Replacing residues in a nanobody against a lipoprotein

The target was a periplasmic or secreted lipoprotein, possibly one domain of it: MGRLSGFSYREVTKKLRRAGFEFYRSGKGDHEIWFNLATKHTTTIPHHKTIKEGTLRAILQQAQIPVEDFLNL

The starting nanobody, numbered sequentially like the target, was: EVQLVESGGGLVQPGGSLTLSCAASGSIFADFTFAWYRQAPGKKRELVAGIGGQGSTHYMDSVKGRFTISRDNAKNSVYLQMNSLRAEDTAVYYCAAIKPGDGGNEEYWGQGTLVTVSS

The predicted pose of the binder on its target:
Amino acid sequence: MGRLSGFSYREVTKKLRRAGFEFYRSGKGDHEIWFNLATKHTTTIPHHKTIKEGTLRAILQQAQIPVEDFLNL
Amino acid sequence: EVQLVESGGGLVQPGGSLTLSCAASGSIFADFTFAWYRQAPGKKRELVAGIGGQGSTHYMDSVKGRFTISRDNAKNSVYLQMNSLRAEDTAVYYCAAIKPGDGGNEEYWGQGTLVTVSS
Repeated sequence: MGRLSGFSYREVTKKLRRAGFEFYRSGKGDHEIWFNLATKHTTTIPHHKTIKEGTLRAILQQAQIPVEDFLNL
Repeated sequence: EVQLVESGGGLVQPGGSLTLSCAASGSIFADFTFAWYRQAPGKKRELVAGIGGQGSTHYMDSVKGRFTISRDNAKNSVYLQMNSLRAEDTAVYYCAAIKPGDGGNEEYWGQGTLVTVSS
């Protein structure tokens, strides 16, 4: 299991809020659009109990959050 | 199309207060995020405060506790209450309406209102 495996939706969104992201609206399917006003970056998060490592890596890349920063949020 | 008109700028002494207003017209939706930015001469434009469609707020560190952003969706208006003003707050203040999207953000900007804090 990598450093980004085993995170829940609740843990991921809590950390994203600490980074300045907020839920903006629902997108396609079960995905949500989250927005950081300070940076104007968006990221898309599936509303699943557990966020797969590959998905979380994509979320952080889109949000432009370094993995190390995310782990310390 | 969204049009934004700022008002309330002016000359004020240090320690004073001003209220900035931003009236939105056109096809404005409650799910827009609104923000105040400012730009001092020779400096980059910086985010001062923002308010989301669901009421969440964000402030830059130097204005926390002194500035308050609010919105009135029925009037399509956004306000910035600025208290305890300092010389460093002198800038042109811009209202922005931002609608985040999958392929990029939809952004609208006002023309700006000048705030001068001077003795």

All structures and binding outcomes here were computed, and none was measured.

Round 1 made the replacement Q54F in the nanobody's CDR2. All told, the variant was predicted to bind the target more strongly. Both glutamine and phenylalanine rested against target F23, and an aromatic ring was probably a better partner for that nonpolar side chain than a polar amide. Q54F was carried forward.

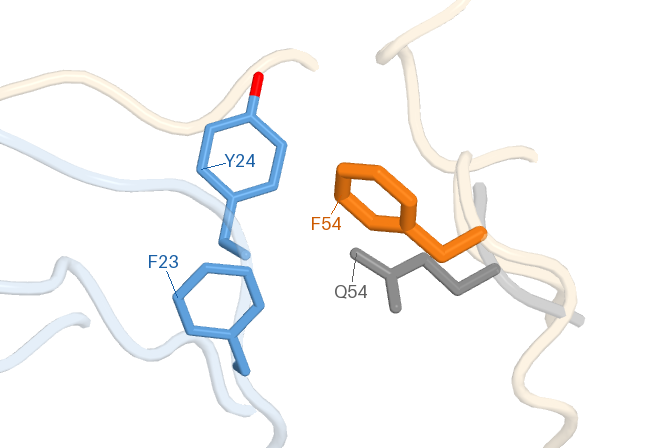
Q54F, with the old side chain in gray, the new one in orange, and target F23 and Y24 in blue. The close-ups each come from a single predicted structure, whose polar contacts are dashed; a bond that most other predictions lack is treated as absent in the text.

Round 2 combined T33V in CDR1 with G53L in CDR2. The pair seemed to help predicted binding greatly. Valine exchanged threonine's hydroxyl for a methyl group, kept target F35 and touched Y24 instead of L37. Leucine reached target Y24 and R25, where glycine had made no steady contact. Better nonpolar cover for Y24 may explain the gain, though neither replacement was tested alone. Both were kept.

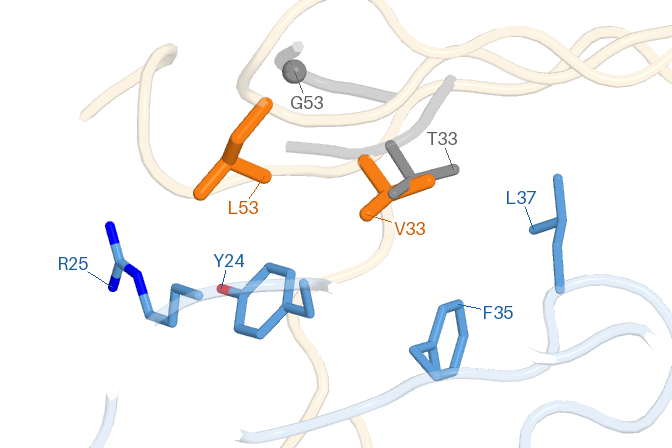
T33V and G53L with target Y24, R25, F35 and L37.

Round 3 tried P100I and N105S in CDR3. Relative to the best design so far, they greatly weakened the predicted association. Isoleucine retained proline's contacts with target Y24 and F35, adding T42 and a backbone hydrogen bond to Y24. The shorter serine lost asparagine's hydrogen bond to the backbone of target K40. That loss, or the removal of proline's restraint on the loop, may have outweighed the additions. Neither was kept.

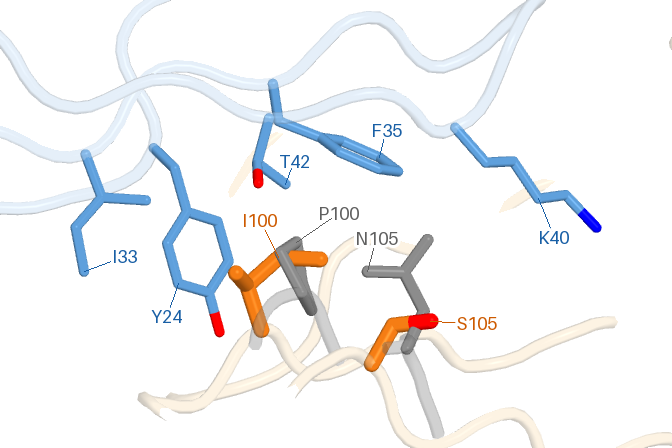
P100I and N105S with target Y24, F35, K40 and T42.

Round 4 introduced G50K and L53I in CDR2. This variant was predicted to bind far more weakly and was dropped. Isoleucine met target Y24 and R25 as leucine had, while lysine pressed against target L37, which glycine had only grazed. Nanobody I98 gained L37, but nanobody V33, A35 and L47 lost target F35, L37 and A38, respectively. The long lysine may have crowded this patch.

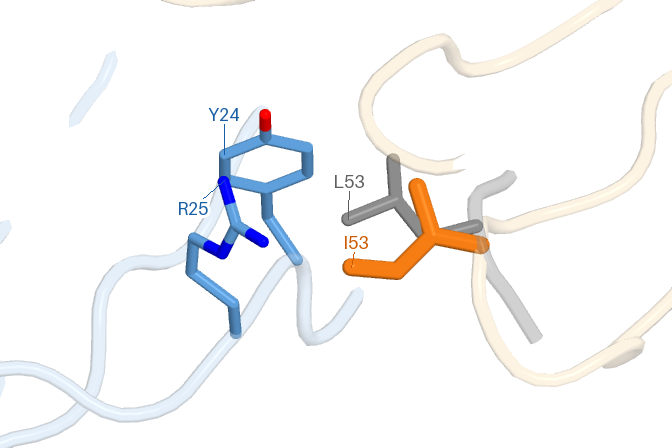
L53I beside target Y24 and R25.

Round 5 tested I98Y alone in CDR3. It seemed to hurt predicted binding and was set aside. Tyrosine kept isoleucine's contact with target F35, reached L37 and K40, and hydrogen-bonded to K40. However, nanobody E107 lost its packing and salt bridge with that lysine, and framework L47 lost target A38. The new interactions apparently did not repay those displaced.

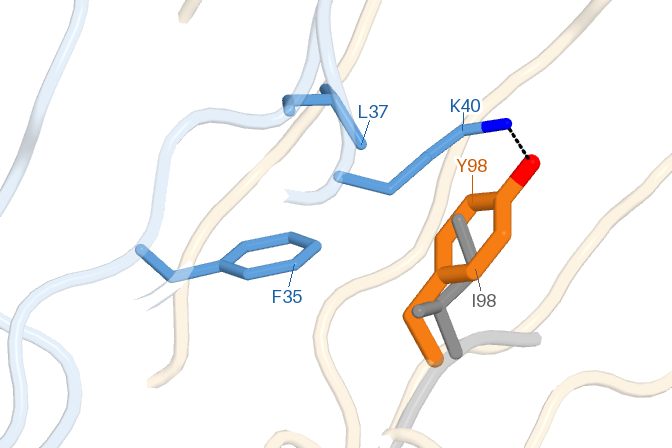
I98Y among target F35, L37 and K40.

Round 6 paired L53Y with P100F. Compared with the best design so far, the modelled association was much weaker, and both were discarded. Tyrosine lost leucine's hold on target Y24 and R25. Phenylalanine added target K40, T42 and a backbone hydrogen bond to Y24, but nanobody I98 lost target F35. The larger rings may have fitted poorly where leucine and proline had sat.

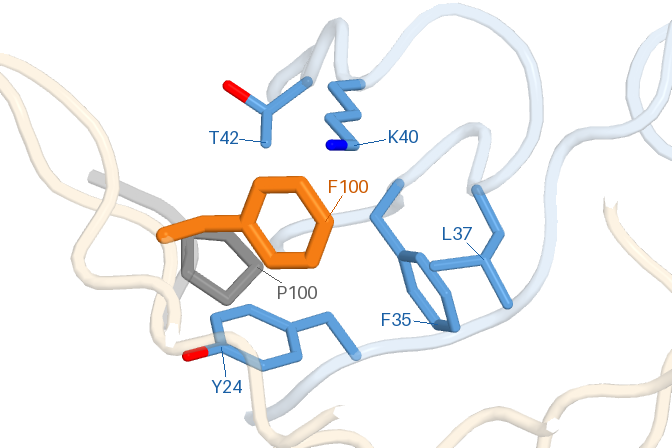
P100F with target Y24, F35, K40 and T42.

Round 7 changed the same positions with L53P and P100T. Overall, the variant was expected to bind far more weakly and was not kept. Proline at 53 touched target Y24 but not R25, and a salt bridge from nanobody D31 to R25 also disappeared. Threonine added target T42 to the existing Y24 and F35 contacts. Adding proline to one loop and removing it from another could also have altered both backbones.

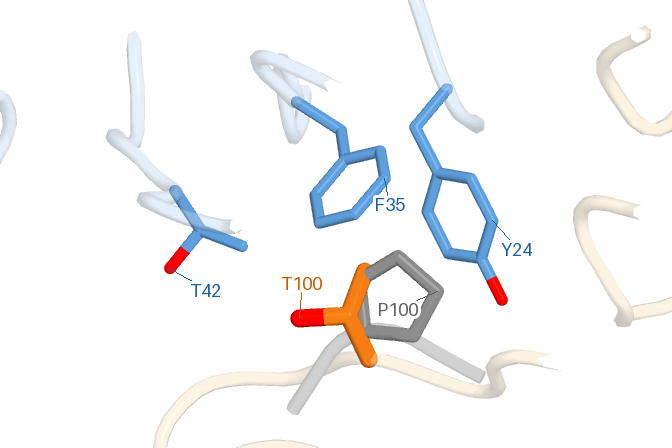
P100T near target Y24, F35 and T42.

Round 8 combined D31E in CDR1 with I98Y, P100V and N105P. The set seemed to hurt computed binding badly and was rejected. Glutamate kept the backbone hydrogen bond to target Y24 but, despite its identical charge, lost aspartate's salt bridge to R25. Tyrosine again reached target L37 and K40 while nanobody E107 lost its salt bridge. Valine added a backbone hydrogen bond to target Y24, and proline traded the bond to target K40 for contact with F35. The lost charge pairs plausibly contributed.

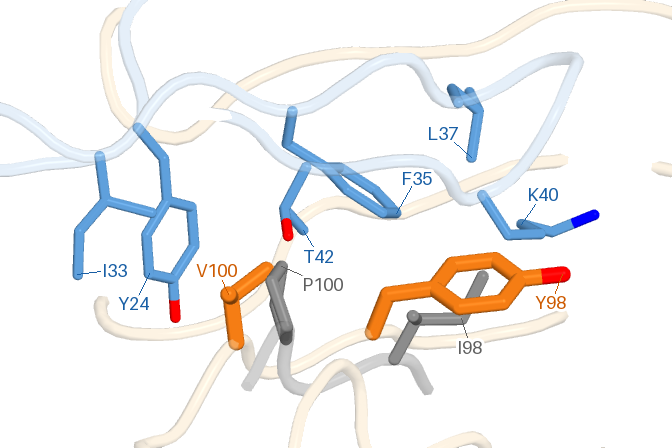
P100V and I98Y with target Y24, F35, L37 and K40.

Round 9 tried L53W and N105L. Against the best design so far, they sharply weakened the predicted association and were dropped. Tryptophan retained target Y24 but lost R25, as did nanobody D31. Leucine at 105 lay against target F35 and K40 in place of the hydrogen bond. Nanobody V33 shifted from target Y24 and F35 to L37, suggesting that the added bulk disturbed the fit around those rings.

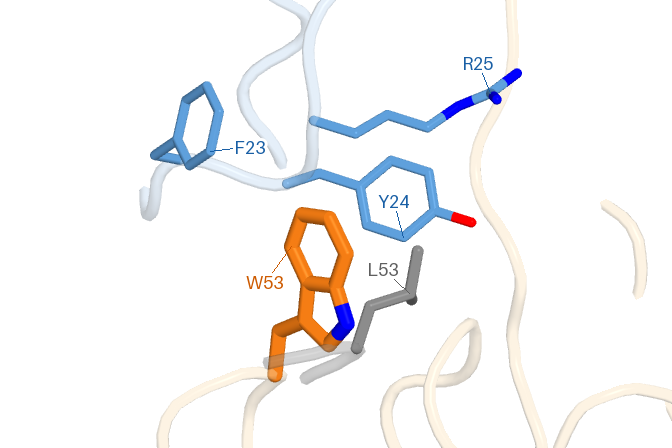
L53W beside target F23, Y24 and R25.

Round 10 brought together D31M, G52N, S56D and N105V. Taken as a whole, the variant was predicted to bind more strongly. In CDR2, asparagine gave the previously unengaged position 52 packing and a hydrogen bond with target E22, and nanobody H58 gained the same. Valine exchanged the bond to target K40 for nonpolar contact with F35.

These gains apparently outweighed several costs. Methionine kept the backbone bond to target Y24 but could not form the R25 salt bridge, nanobody L53 also lost R25, and aspartate at 56 put a negative charge near target E22. No replacement could be credited individually, and all four were carried forward.

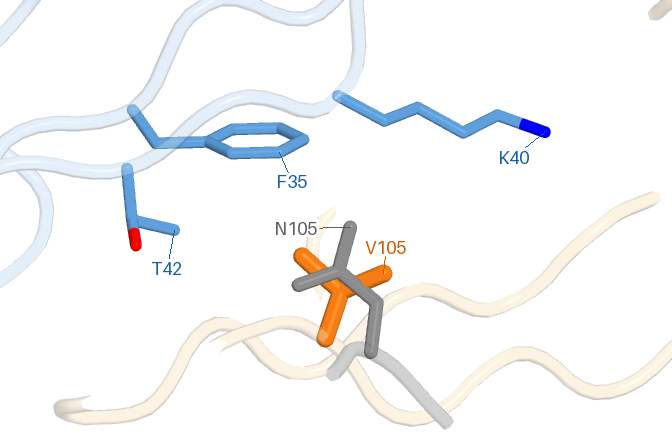
N105V with target F35, K40 and T42.

Round 11 made K99R in CDR3. It seemed not to matter for predicted binding. Both positively charged side chains only brushed target Y24, so there was probably little to gain or lose. Lysine stayed.

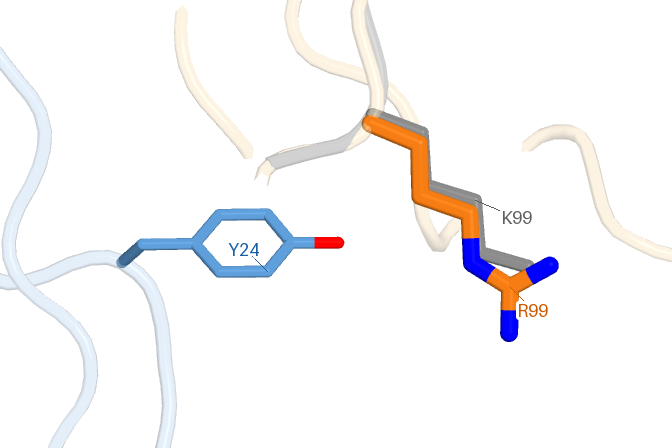
K99R near target Y24.

Round 12 tested D102P in CDR3. Relative to the best design so far, it left the modelled association about the same. Proline preserved a backbone hydrogen bond to target Q62 and added contact with I33, while nanobody H58 lost its packing against target E22. These changes may have cancelled out, and the replacement was not adopted.

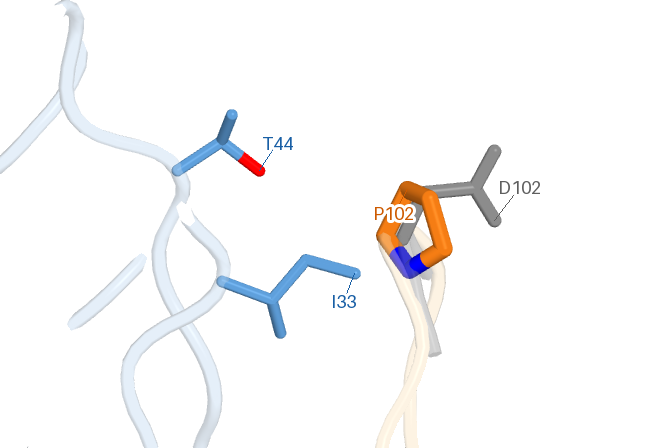
D102P beside target I33 and T44.

Round 13 combined I98Y, G101Y and D102P in CDR3. All told, this variant was computed to bind more strongly, and all three were kept. Tyrosine at 98 spanned target F35, L37 and K40 and hydrogen-bonded to K40, this time with the salt bridge from nanobody E107 intact. Proline gave up the bond to target Q62 and settled against I33 and T44. Position 101 only skimmed target I33 and T42, whether glycine or tyrosine.

On its own, I98Y had lowered predicted binding in an earlier design, and D102P had made no clear difference. Their effects may have depended on the surrounding loop, or G101Y may have contributed in a way the contacts did not reveal.

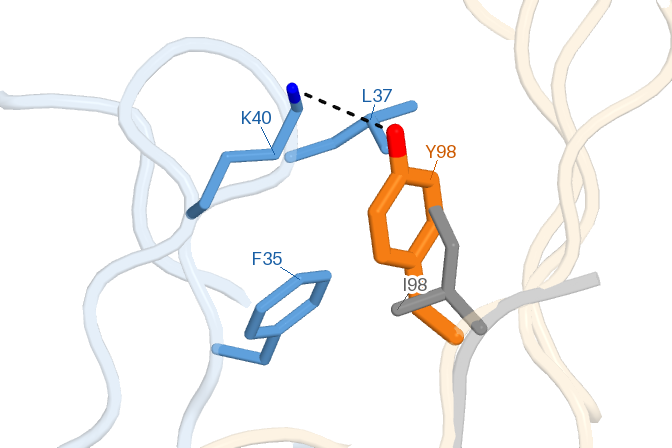
I98Y with target F35, L37 and K40.

Round 14 introduced M31W, D56H, Y98L and P100M. They appeared to hurt predicted binding severely and were discarded. Tryptophan preserved the contacts with target Y24 and R25, and histidine scarcely reached E22. Leucine surrendered tyrosine's hold on target F35 and K40 and only grazed L37. Methionine at 100 added target T42 and a backbone bond to Y24, but nanobody G104 lost its backbone bond to T42. The CDR3 changes looked the likelier cause.

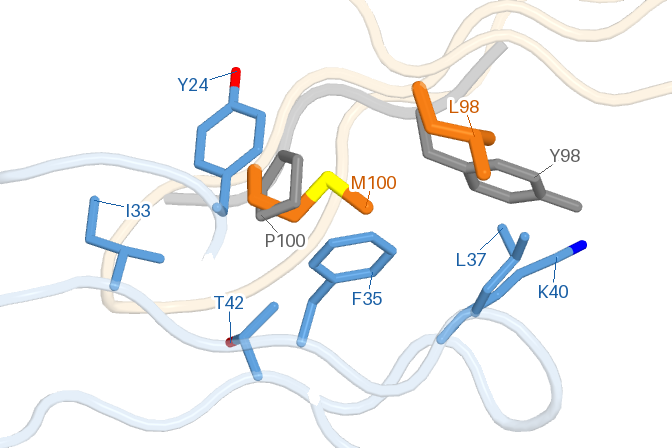
P100M and Y98L with target Y24, F35, L37, K40 and T42.

Round 15 tried F54Y, D56K, P100M and E107Y. Compared with the best design so far, they greatly weakened the computed association, and none was kept. Tyrosine at 54 stayed on target F23 and bonded to the Y24 backbone, lysine reached target E22, and methionine added contacts including target I33 and T42. Tyrosine at 107 touched target K40 but could not supply glutamate's salt bridge, and nanobody Y98 lost its hydrogen bond there. Losing these polar partners for K40, or losing proline, may have been decisive.

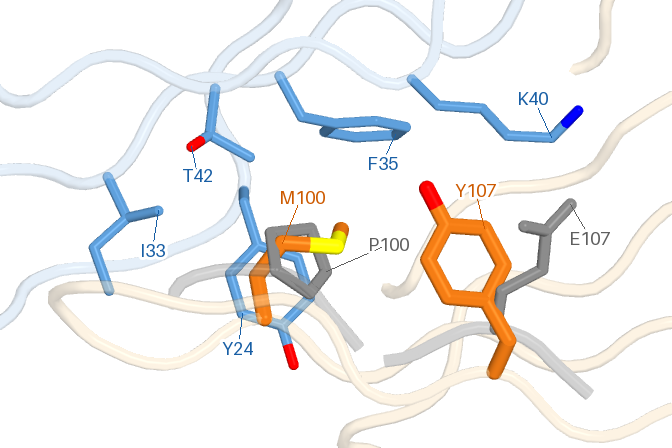
P100M and E107Y with target Y24, I33, F35, K40 and T42.

Round 16 paired F54W with K99Y. On balance, the variant was predicted to bind about as before and was not adopted. Tryptophan kept target F23 and added a hydrogen bond to the Y24 backbone, while position 99 remained at the fringe of target Y24. Phenylalanine may already have supplied most of what a ring at 54 could offer.

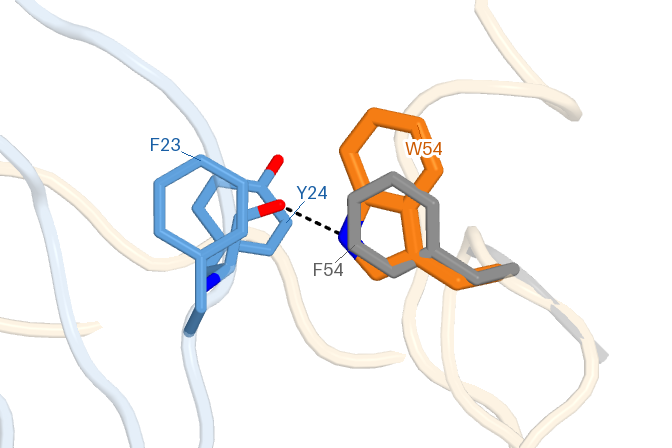
F54W beside target F23 and Y24.

Round 17 made L53V and P100T. The pair seemed to hurt modelled binding greatly and was dropped. Valine still touched target Y24. Threonine kept target Y24 and F35 and hydrogen-bonded to Y24 and T42, but nanobody G104 lost its backbone bond to T42, and nanobody M31 lost target R25. Again, new hydrogen bonds may have been poor compensation for a loop shaped by proline.

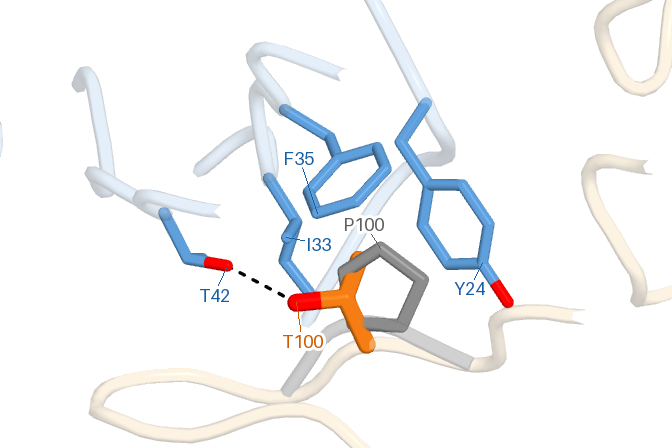
P100T among target Y24, I33, F35 and T42.

The best design overall came from round 13 and carried D31M, T33V, G52N, G53L, Q54F, S56D, I98Y, G101Y, D102P and N105V. It was predicted to bind far more strongly than the starting nanobody, with a confidently modelled interface.

Its sequence was: EVQLVESGGGLVQPGGSLTLSCAASGSIFAMFVFAWYRQAPGKKRELVAGINLFGDTHYMDSVKGRFTISRDNAKNSVYLQMNSLRAEDTAVYYCAAYKPYPGGVEEYWGQGTLVTVSS

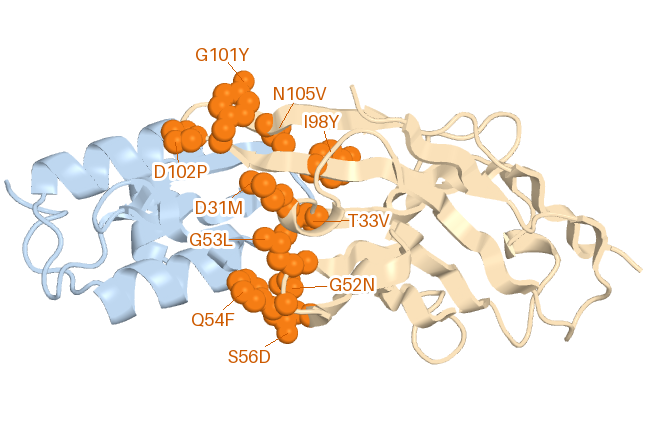
The final complex, with the target in pale blue, the nanobody in pale orange and side chains that differ from the start as orange spheres.

For this target, the predictions favored nonpolar cover over the aromatic residues of its strands. The nanobody supplied an aromatic ring at 54 for target F23, leucine at 53 for Y24, compact valine at 33 and proline at 100 for Y24 and F35, and valine at 105 for F35. Nanobody A35 and L47 covered the target's loop residue L37, while nanobody P102 met target I33 and T44. Polar partners completed the fit: nanobody N52 and H58 hydrogen-bonded to target E22, nanobody Y98 and the acidic E107 shared target K40, and nanobody M31 and G104 made backbone bonds to target Y24 and T42.

The predictions disfavored every variant that replaced nanobody L53 or P100, although each also carried other changes. They likewise went against variants that broke the salt bridge to target K40 or placed lysine at nanobody position 50, while position 99 seemed to matter little. Added contacts alone were a poor guide, so the predictions favored extending the interface while preserving the packing around target Y24 and F35 and the charge pair at K40.